The target was an anti-sigma factor antagonist from Actinomycetes, or possibly one domain of that protein. Its binding site was a largely helical surface with hydrophobic side chains flanked by charged ones. The starting design was an 84-residue minibinder.

Target sequence: MTLDTRTTVRARTATITLTGDVDAASASVLDEAIAAAAVSSPRRLVLDLNAVDYLSSAGLRCLVFAHQRLGRGVEIVLAGAHPDVAETVRLAGFDRVATIEDQVGG

Starting binder sequence: GPYSVKLFFKGEKGEQLGLFVTEDEEALENEELLKKEILEFLKENGLDDVEVDDIEVFDIEPMSEEDAERSKKNFKKLIKKLKQ

Predicted structure:
Amino acid sequence: MTLDTRTTVRARTATITLTGDVDAASASVLDEAIAAAAVSSPRRLVLDLNAVDYLSSAGLRCLVFAHQRLGRGVEIVLAGAHPDVAETVRLAGFDRVATIEDQVGG
Amino acid sequence: GPYSVKLFFKGEKGEQLGLFVTEDEEALENEELLKKEILEFLKENGLDDVEVDDIEVFDIEPMSEEDAERSKKNFKKLIKKLKQ
């Protein structure tokens, strides 16, 4: 399975909806989506992970670079992550730089 | 006090994100020393397939004592998970 992205920008919030797997082969798709969203200079970047089955360290690297690119004034939100994905994010310490929102309505 | 050191390291399963905790202020000013400390920690916790050149540090910041204790445990758990 590859990765599909859909981005919406409303006010100062950019929301990227991800479907599929984020691994080494597809990480560039996520990186390009983040770079495109960054053009609008958002205050809040939401990654909707509800349809993401797998998030590798290559995907986490994209999020780290997004944080550095967007600056500390931009809130990064990881919404709807499956439990295994959320655990990996927390164990790697990324929850110190991004908000992890529990899945509501799935 | 303690400092969080955010890094990528490359092992058997590819690149991994981690958070190393240190109080060694000399290492904070000497990247080679810092990477050596990180490498030693990885080896002590069972990751022998990582080399100094496989470690990329990208952030260092102070942290509370309570956060430091939690982060140390979490990194050990991450390393254990990678061995499986």

At the start, the binder laid its strands across the site, with L17 against target L60, V64, A92 and F94. Binder E15 and E56 formed salt bridges with target R61, while the binder's third helix ran past target E87, L91 and A92. All structures and binding outcomes here were predicted by computer, not measured. Each round added mutations to the baseline, the best design up to that point.

Round 1 made E61D, which was predicted to be tolerated, with essentially no change in binding. Binder E61, on the third strand, had only grazed target R96, and the shorter aspartate made no lasting contact. The baseline stayed as it was.

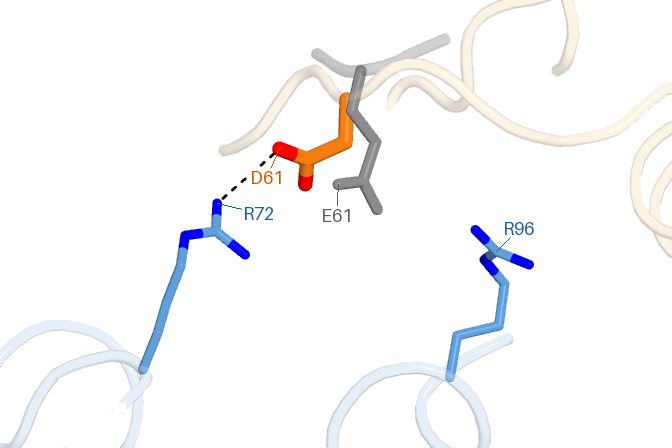
E61D near target R72 and R96, with the old side chain in gray, the new one in orange and target residues in blue. Dashes in these pictures mark polar contacts in a single prediction; the description keeps to bonds found in a majority of the models.

Round 2 tried L19V, and computed binding went down. Binder L19, on the second strand, had rested against target G93, whereas the variant could not be placed reliably. Glycine has no side chain to meet a partner halfway, so the shorter valine may have lacked the reach. Leucine was retained.

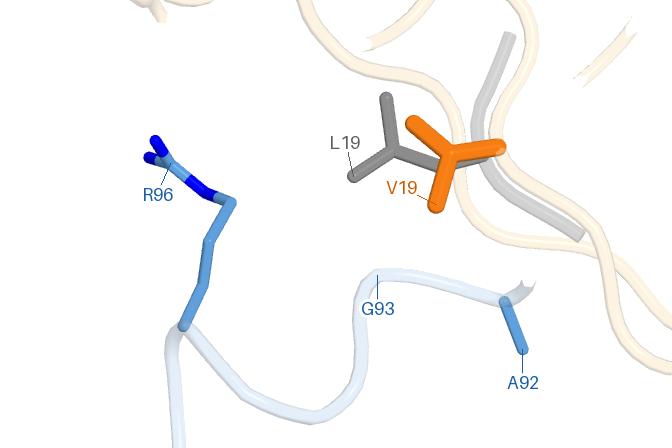
L19V with target A92, G93 and R96.

In round 3, Q16M/V50I/L78Q was expected to be a weaker binder and was dropped. Binder Q16 had hydrogen-bonded to target S57, helical L78 had touched target A92, and loop residue V50 had no steady contact. Methionine is a poor substitute for an amide in hydrogen bonding, but with no dependable model of the complex, the cause remained open.

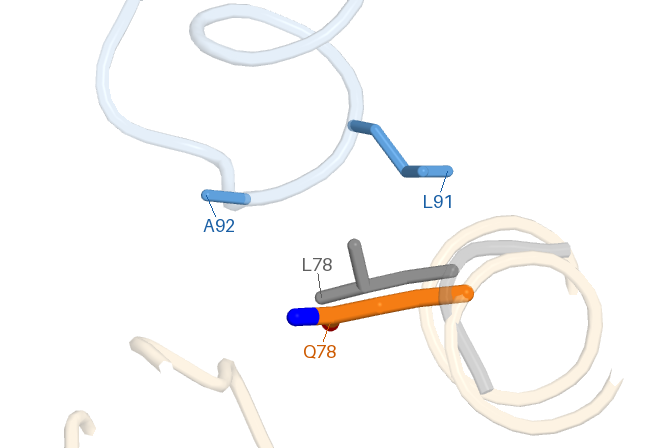
L78Q with target L91 and A92.

Round 4 combined F8I/E56K/K81I, and the predicted effect was negative. Binder F8, on the first strand, had covered target R61 and V64, while binder E56 and K81 had paired with target R61 and E87, respectively. The variant's placement was uncertain, though swapping an acid for lysine beside an arginine plausibly contributed. None was kept.

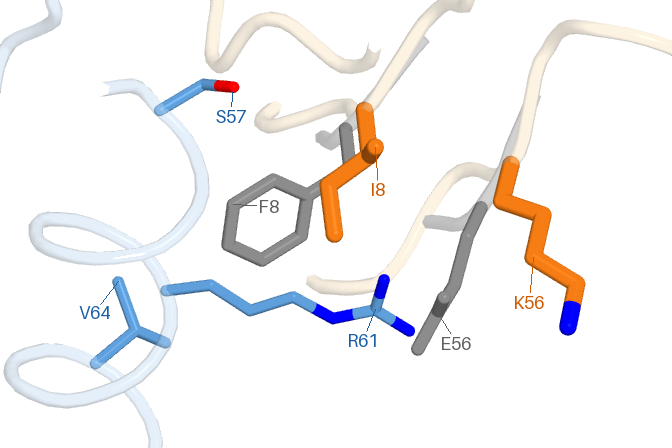
F8I and E56K with target S57, R61 and V64.

E15N/Q16M/E56L/F75Q, in round 5, was expected to reduce affinity. It neutralized both binder glutamates that had paired with target R61, and replaced Q16, a partner of target S57, and F75, which had brushed target L91. No trustworthy binding arrangement emerged. Lost charge pairing was a reasonable but unproven explanation, and the baseline stood.

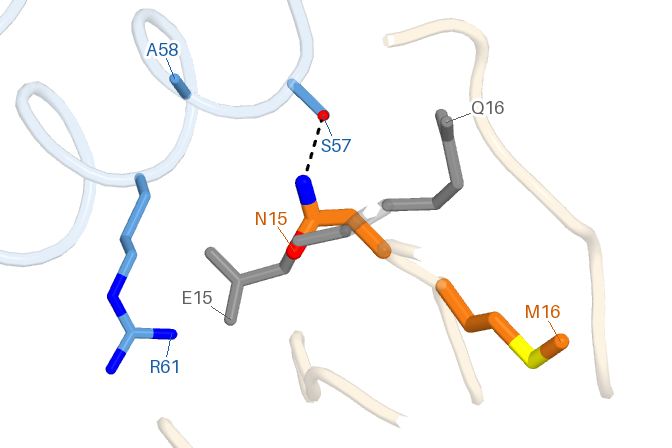
E15N and Q16M with target S57, A58 and R61.

Round 6 introduced K6M/L17M/L78Q, and computed binding went up sharply. Binder M6 kept the lysine's contact with target V97 without holding a positive charge near target R96. Binder M17 met the same hydrophobic residues as leucine had, and Q78 lay against target L91 instead of A92. Binder S4 gained contact with target R96, while F8 lost target V64. Relief of charge repulsion may have helped, although no mutation was tested alone. This became the baseline.

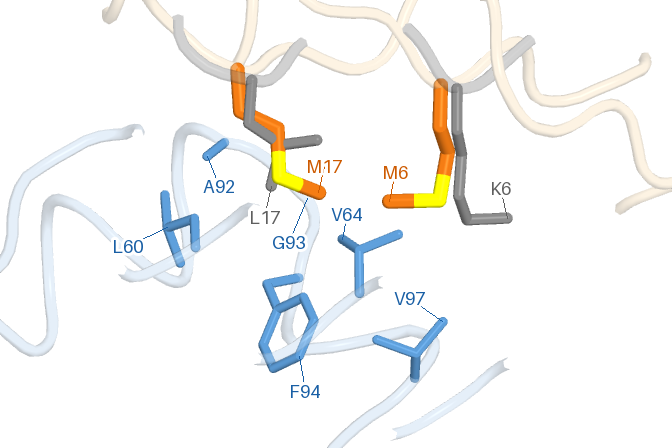
L17M and K6M with target L60, V64, A92, G93, F94 and V97.

Round 7 tested M17I/K77R/Q78Y, which was predicted to be highly damaging. Of methionine's partners, target L60, V64, A92 and F94, binder I17 retained only L60. Binder R77 preserved the salt bridge to target E87 but lost target L91, which Y78 still touched. Isoleucine branches close to the backbone and may have fitted the patch poorly, though the other mutations could share the blame. The set was discarded.

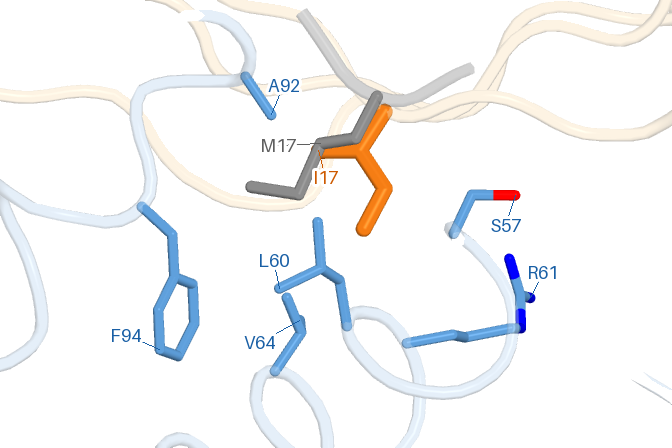
M17I with target S57, L60, R61, V64, A92 and F94.

In round 8, F58M was expected to enhance affinity. On the binder's third strand, phenylalanine had reached only target V64. Methionine added target F65, and its backbone hydrogen-bonded to target Q68. Binder M6 and F8 also settled against target V64, suggesting that the flexible side chain let the sheet sit closer than the rigid ring had. The mutation joined the baseline.

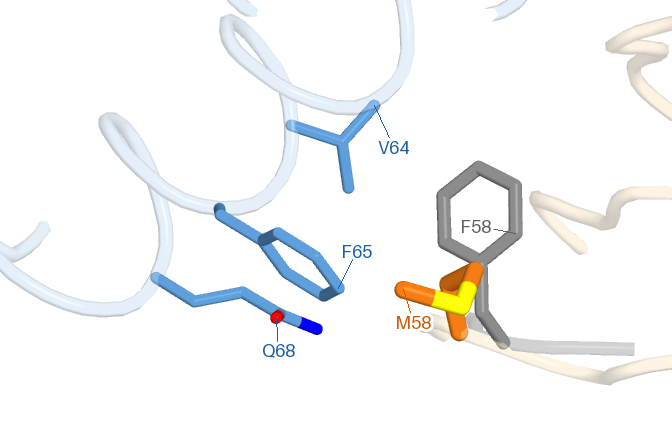
F58M with target V64, F65 and Q68.

Round 9 made F8E/Q16N/S71D, with a strongly negative predicted effect. Binder E8 formed a salt bridge with target R61, but the ring's contact with target V64 vanished, as did the bridge from binder E56. Despite some new contacts nearby, binder M17 lost target V64 and A92. Binder D71 sat near the like-charged target D95, and N16, like glutamine, only skimmed target S57. The new ion pair apparently could not offset these costs, and the baseline was unchanged.

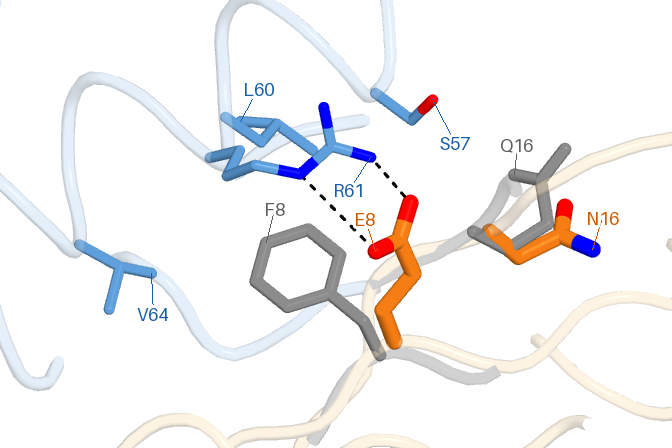
F8E and Q16N with target S57, L60, R61 and V64.

N45Q/M58F/M63I followed in round 10, and computed binding fell. Restoring binder F58 gave up target F65 and Q68, and binder M6 lost target V64 and V97, consistent with round 8. Binder loop residue 63 also loosened its hold on target R96, while position 45 made no steady contact either way. The variant was set aside.

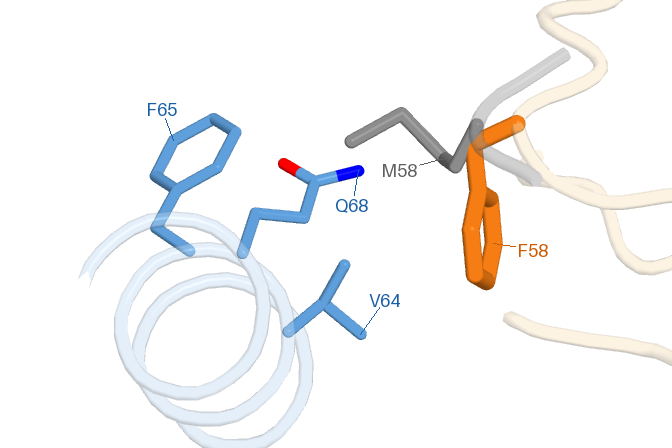
M58F with target V64, F65 and Q68.

Round 11 brought S4A/L19Q/M58D/K77P, expected to be a much weaker binder. It removed binder S4's hydroxyl beside target R96, put polar groups where binder L19 and M58 had made nonpolar contacts, and placed proline in the third helix, where K77 had met target E87 and L91. Several of these could have hurt, and the complex was too uncertain to tell them apart. None was carried forward.

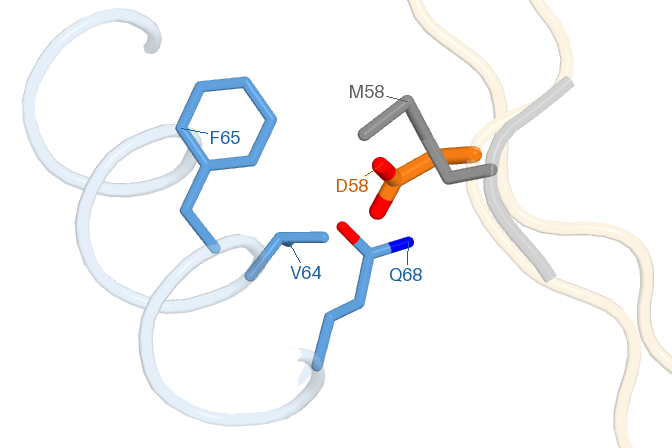
M58D with target V64, F65 and Q68, the variant overlaid on the earlier design's pose.

In round 12, S4A/M17L/E61D/Q78M was predicted to be advantageous and became the baseline. Binder A4 still touched target R96, without serine's hydrogen bond. Binder L17 kept methionine's partners, and M78 only lightly met target L91 and A92. Binder D61 formed a salt bridge with target R72, where glutamate had merely grazed target H67 and R96. That bridge may have helped, but E61D alone had been neutral in the starting design, so the gain could not be assigned to it.

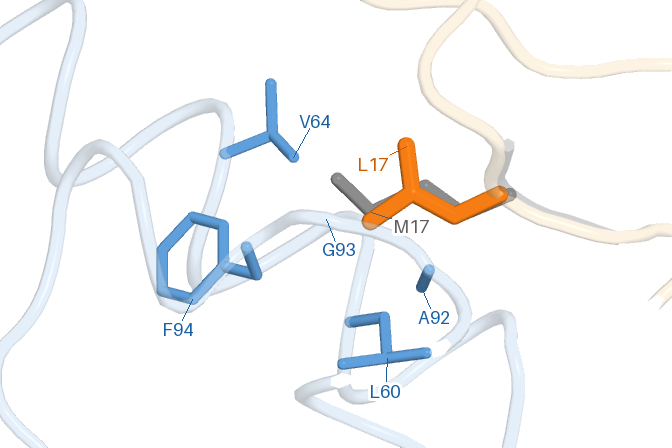
M17L with target L60, V64, A92, G93 and F94.

Round 13 made D61K, which was expected to reduce affinity. The salt bridge to target R72 disappeared, and binder K61 found no stable partner. A positive charge probably suited this arginine-bearing edge of the site less well than either acid had. Aspartate stayed.

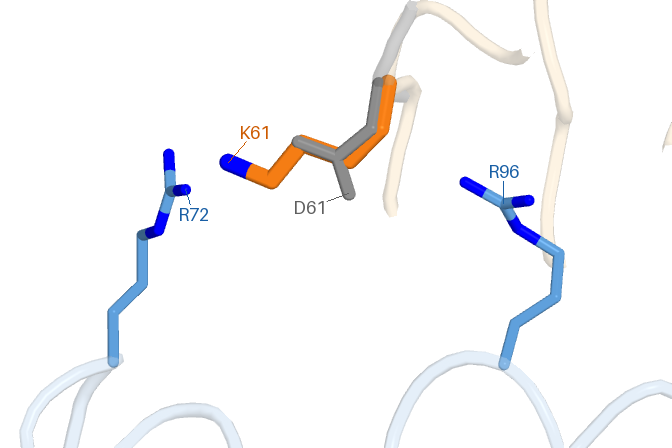
D61K with target R72 and R96.

With E56M in round 14, computed binding dropped steeply. The binder's third strand traded this residue's salt bridge to target R61 for contacts with target V64 and Q68. Binder D54 took over the pairing with the arginine, but binder M6 lost target V64 and M58 lost target F65. The glutamate seemed to help position the sheet, and it was retained.

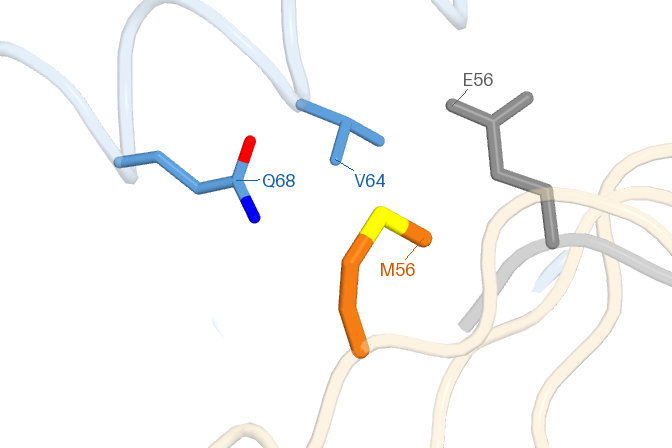
E56M with target V64 and Q68, the old binder overlaid on the new pose.

Round 15 tried E15Q/E56R/D59R, and the predicted effect was strongly negative. Both binder glutamates paired with target R61 were replaced, one by a like charge, along with binder D59, which had lightly touched target H67. No reliable pose was found, but repulsion from the target's arginine was a plausible cause. The baseline held.

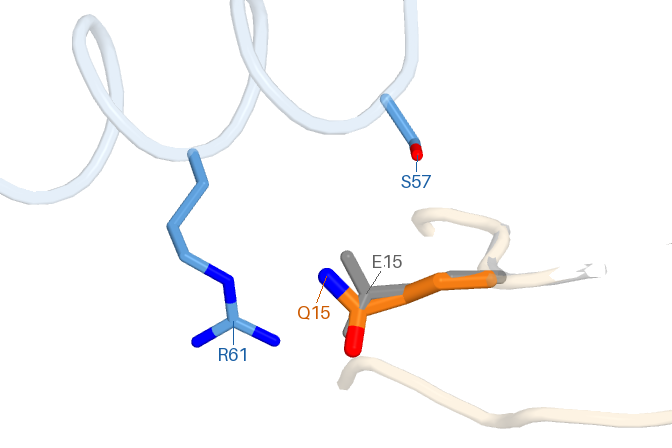
E15Q with target S57 and R61, the variant overlaid on the earlier design's pose.

In round 16, E56Y was predicted to be severely damaging and was not kept. Binder Y56 lay against target V64, F65 and Q68, and binder D54 again picked up target R61. However, binder M58 lost target F65 and its hydrogen bond to target Q68, and M6 lost target V64. As with methionine, added nonpolar contact apparently displaced neighbors without making up for the original salt bridge.

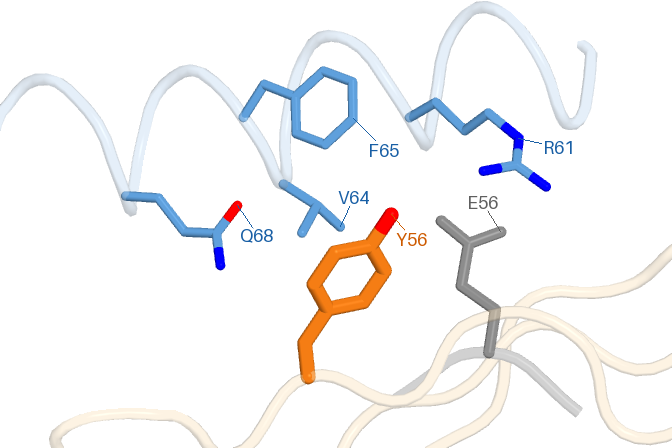
E56Y with target R61, V64, F65 and Q68, the old binder overlaid on the new pose.

The best design was the round 12 baseline, which differed from the start by S4A/K6M/F58M/E61D/L78M. Its interface was modelled with confidence, and it was expected to be a much stronger binder than the starting design.

Final binder sequence: GPYAVMLFFKGEKGEQLGLFVTEDEEALENEELLKKEILEFLKENGLDDVEVDDIEVMDIDPMSEEDAERSKKNFKKMIKKLKQ

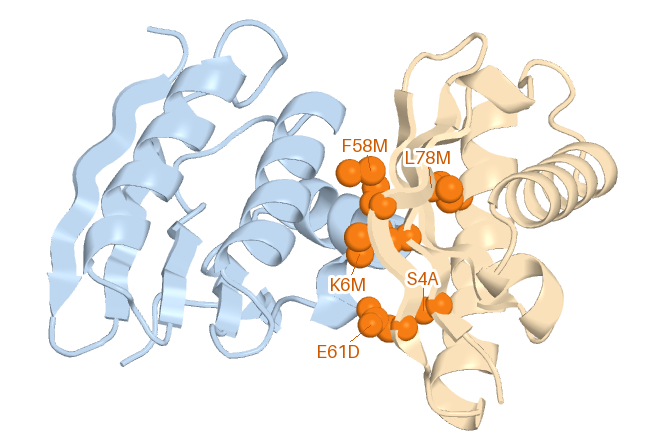
The final complex, with the target in pale blue, the binder in pale orange and side chains that differ from the start as orange spheres.

Overall, the predictions favored a hydrophobic binder sheet bordered by acids. At its center, leucine or methionine at binder position 17 covered target L60, V64, A92 and F94. Around it, binder M6 met target V64 and V97, F8 met target R61 and V64, and M58 reached target V64, F65 and Q68. The single mutations most clearly supported methionine over phenylalanine at binder 58, leucine over valine at 19 beside target G93, and glutamate at 56 for target R61.

The favored rim also paired binder E15 with target R61, D61 with target R72, D67 with target R96, and K77 with target E87, though E15, D67 and K77 were never varied alone. The predictions argued against positive charges beside the target's arginines and against trading binder E56 for a hydrophobic residue. On weaker evidence from combined mutations, they also disfavored isoleucine at binder 17 and acids at 8 or 58.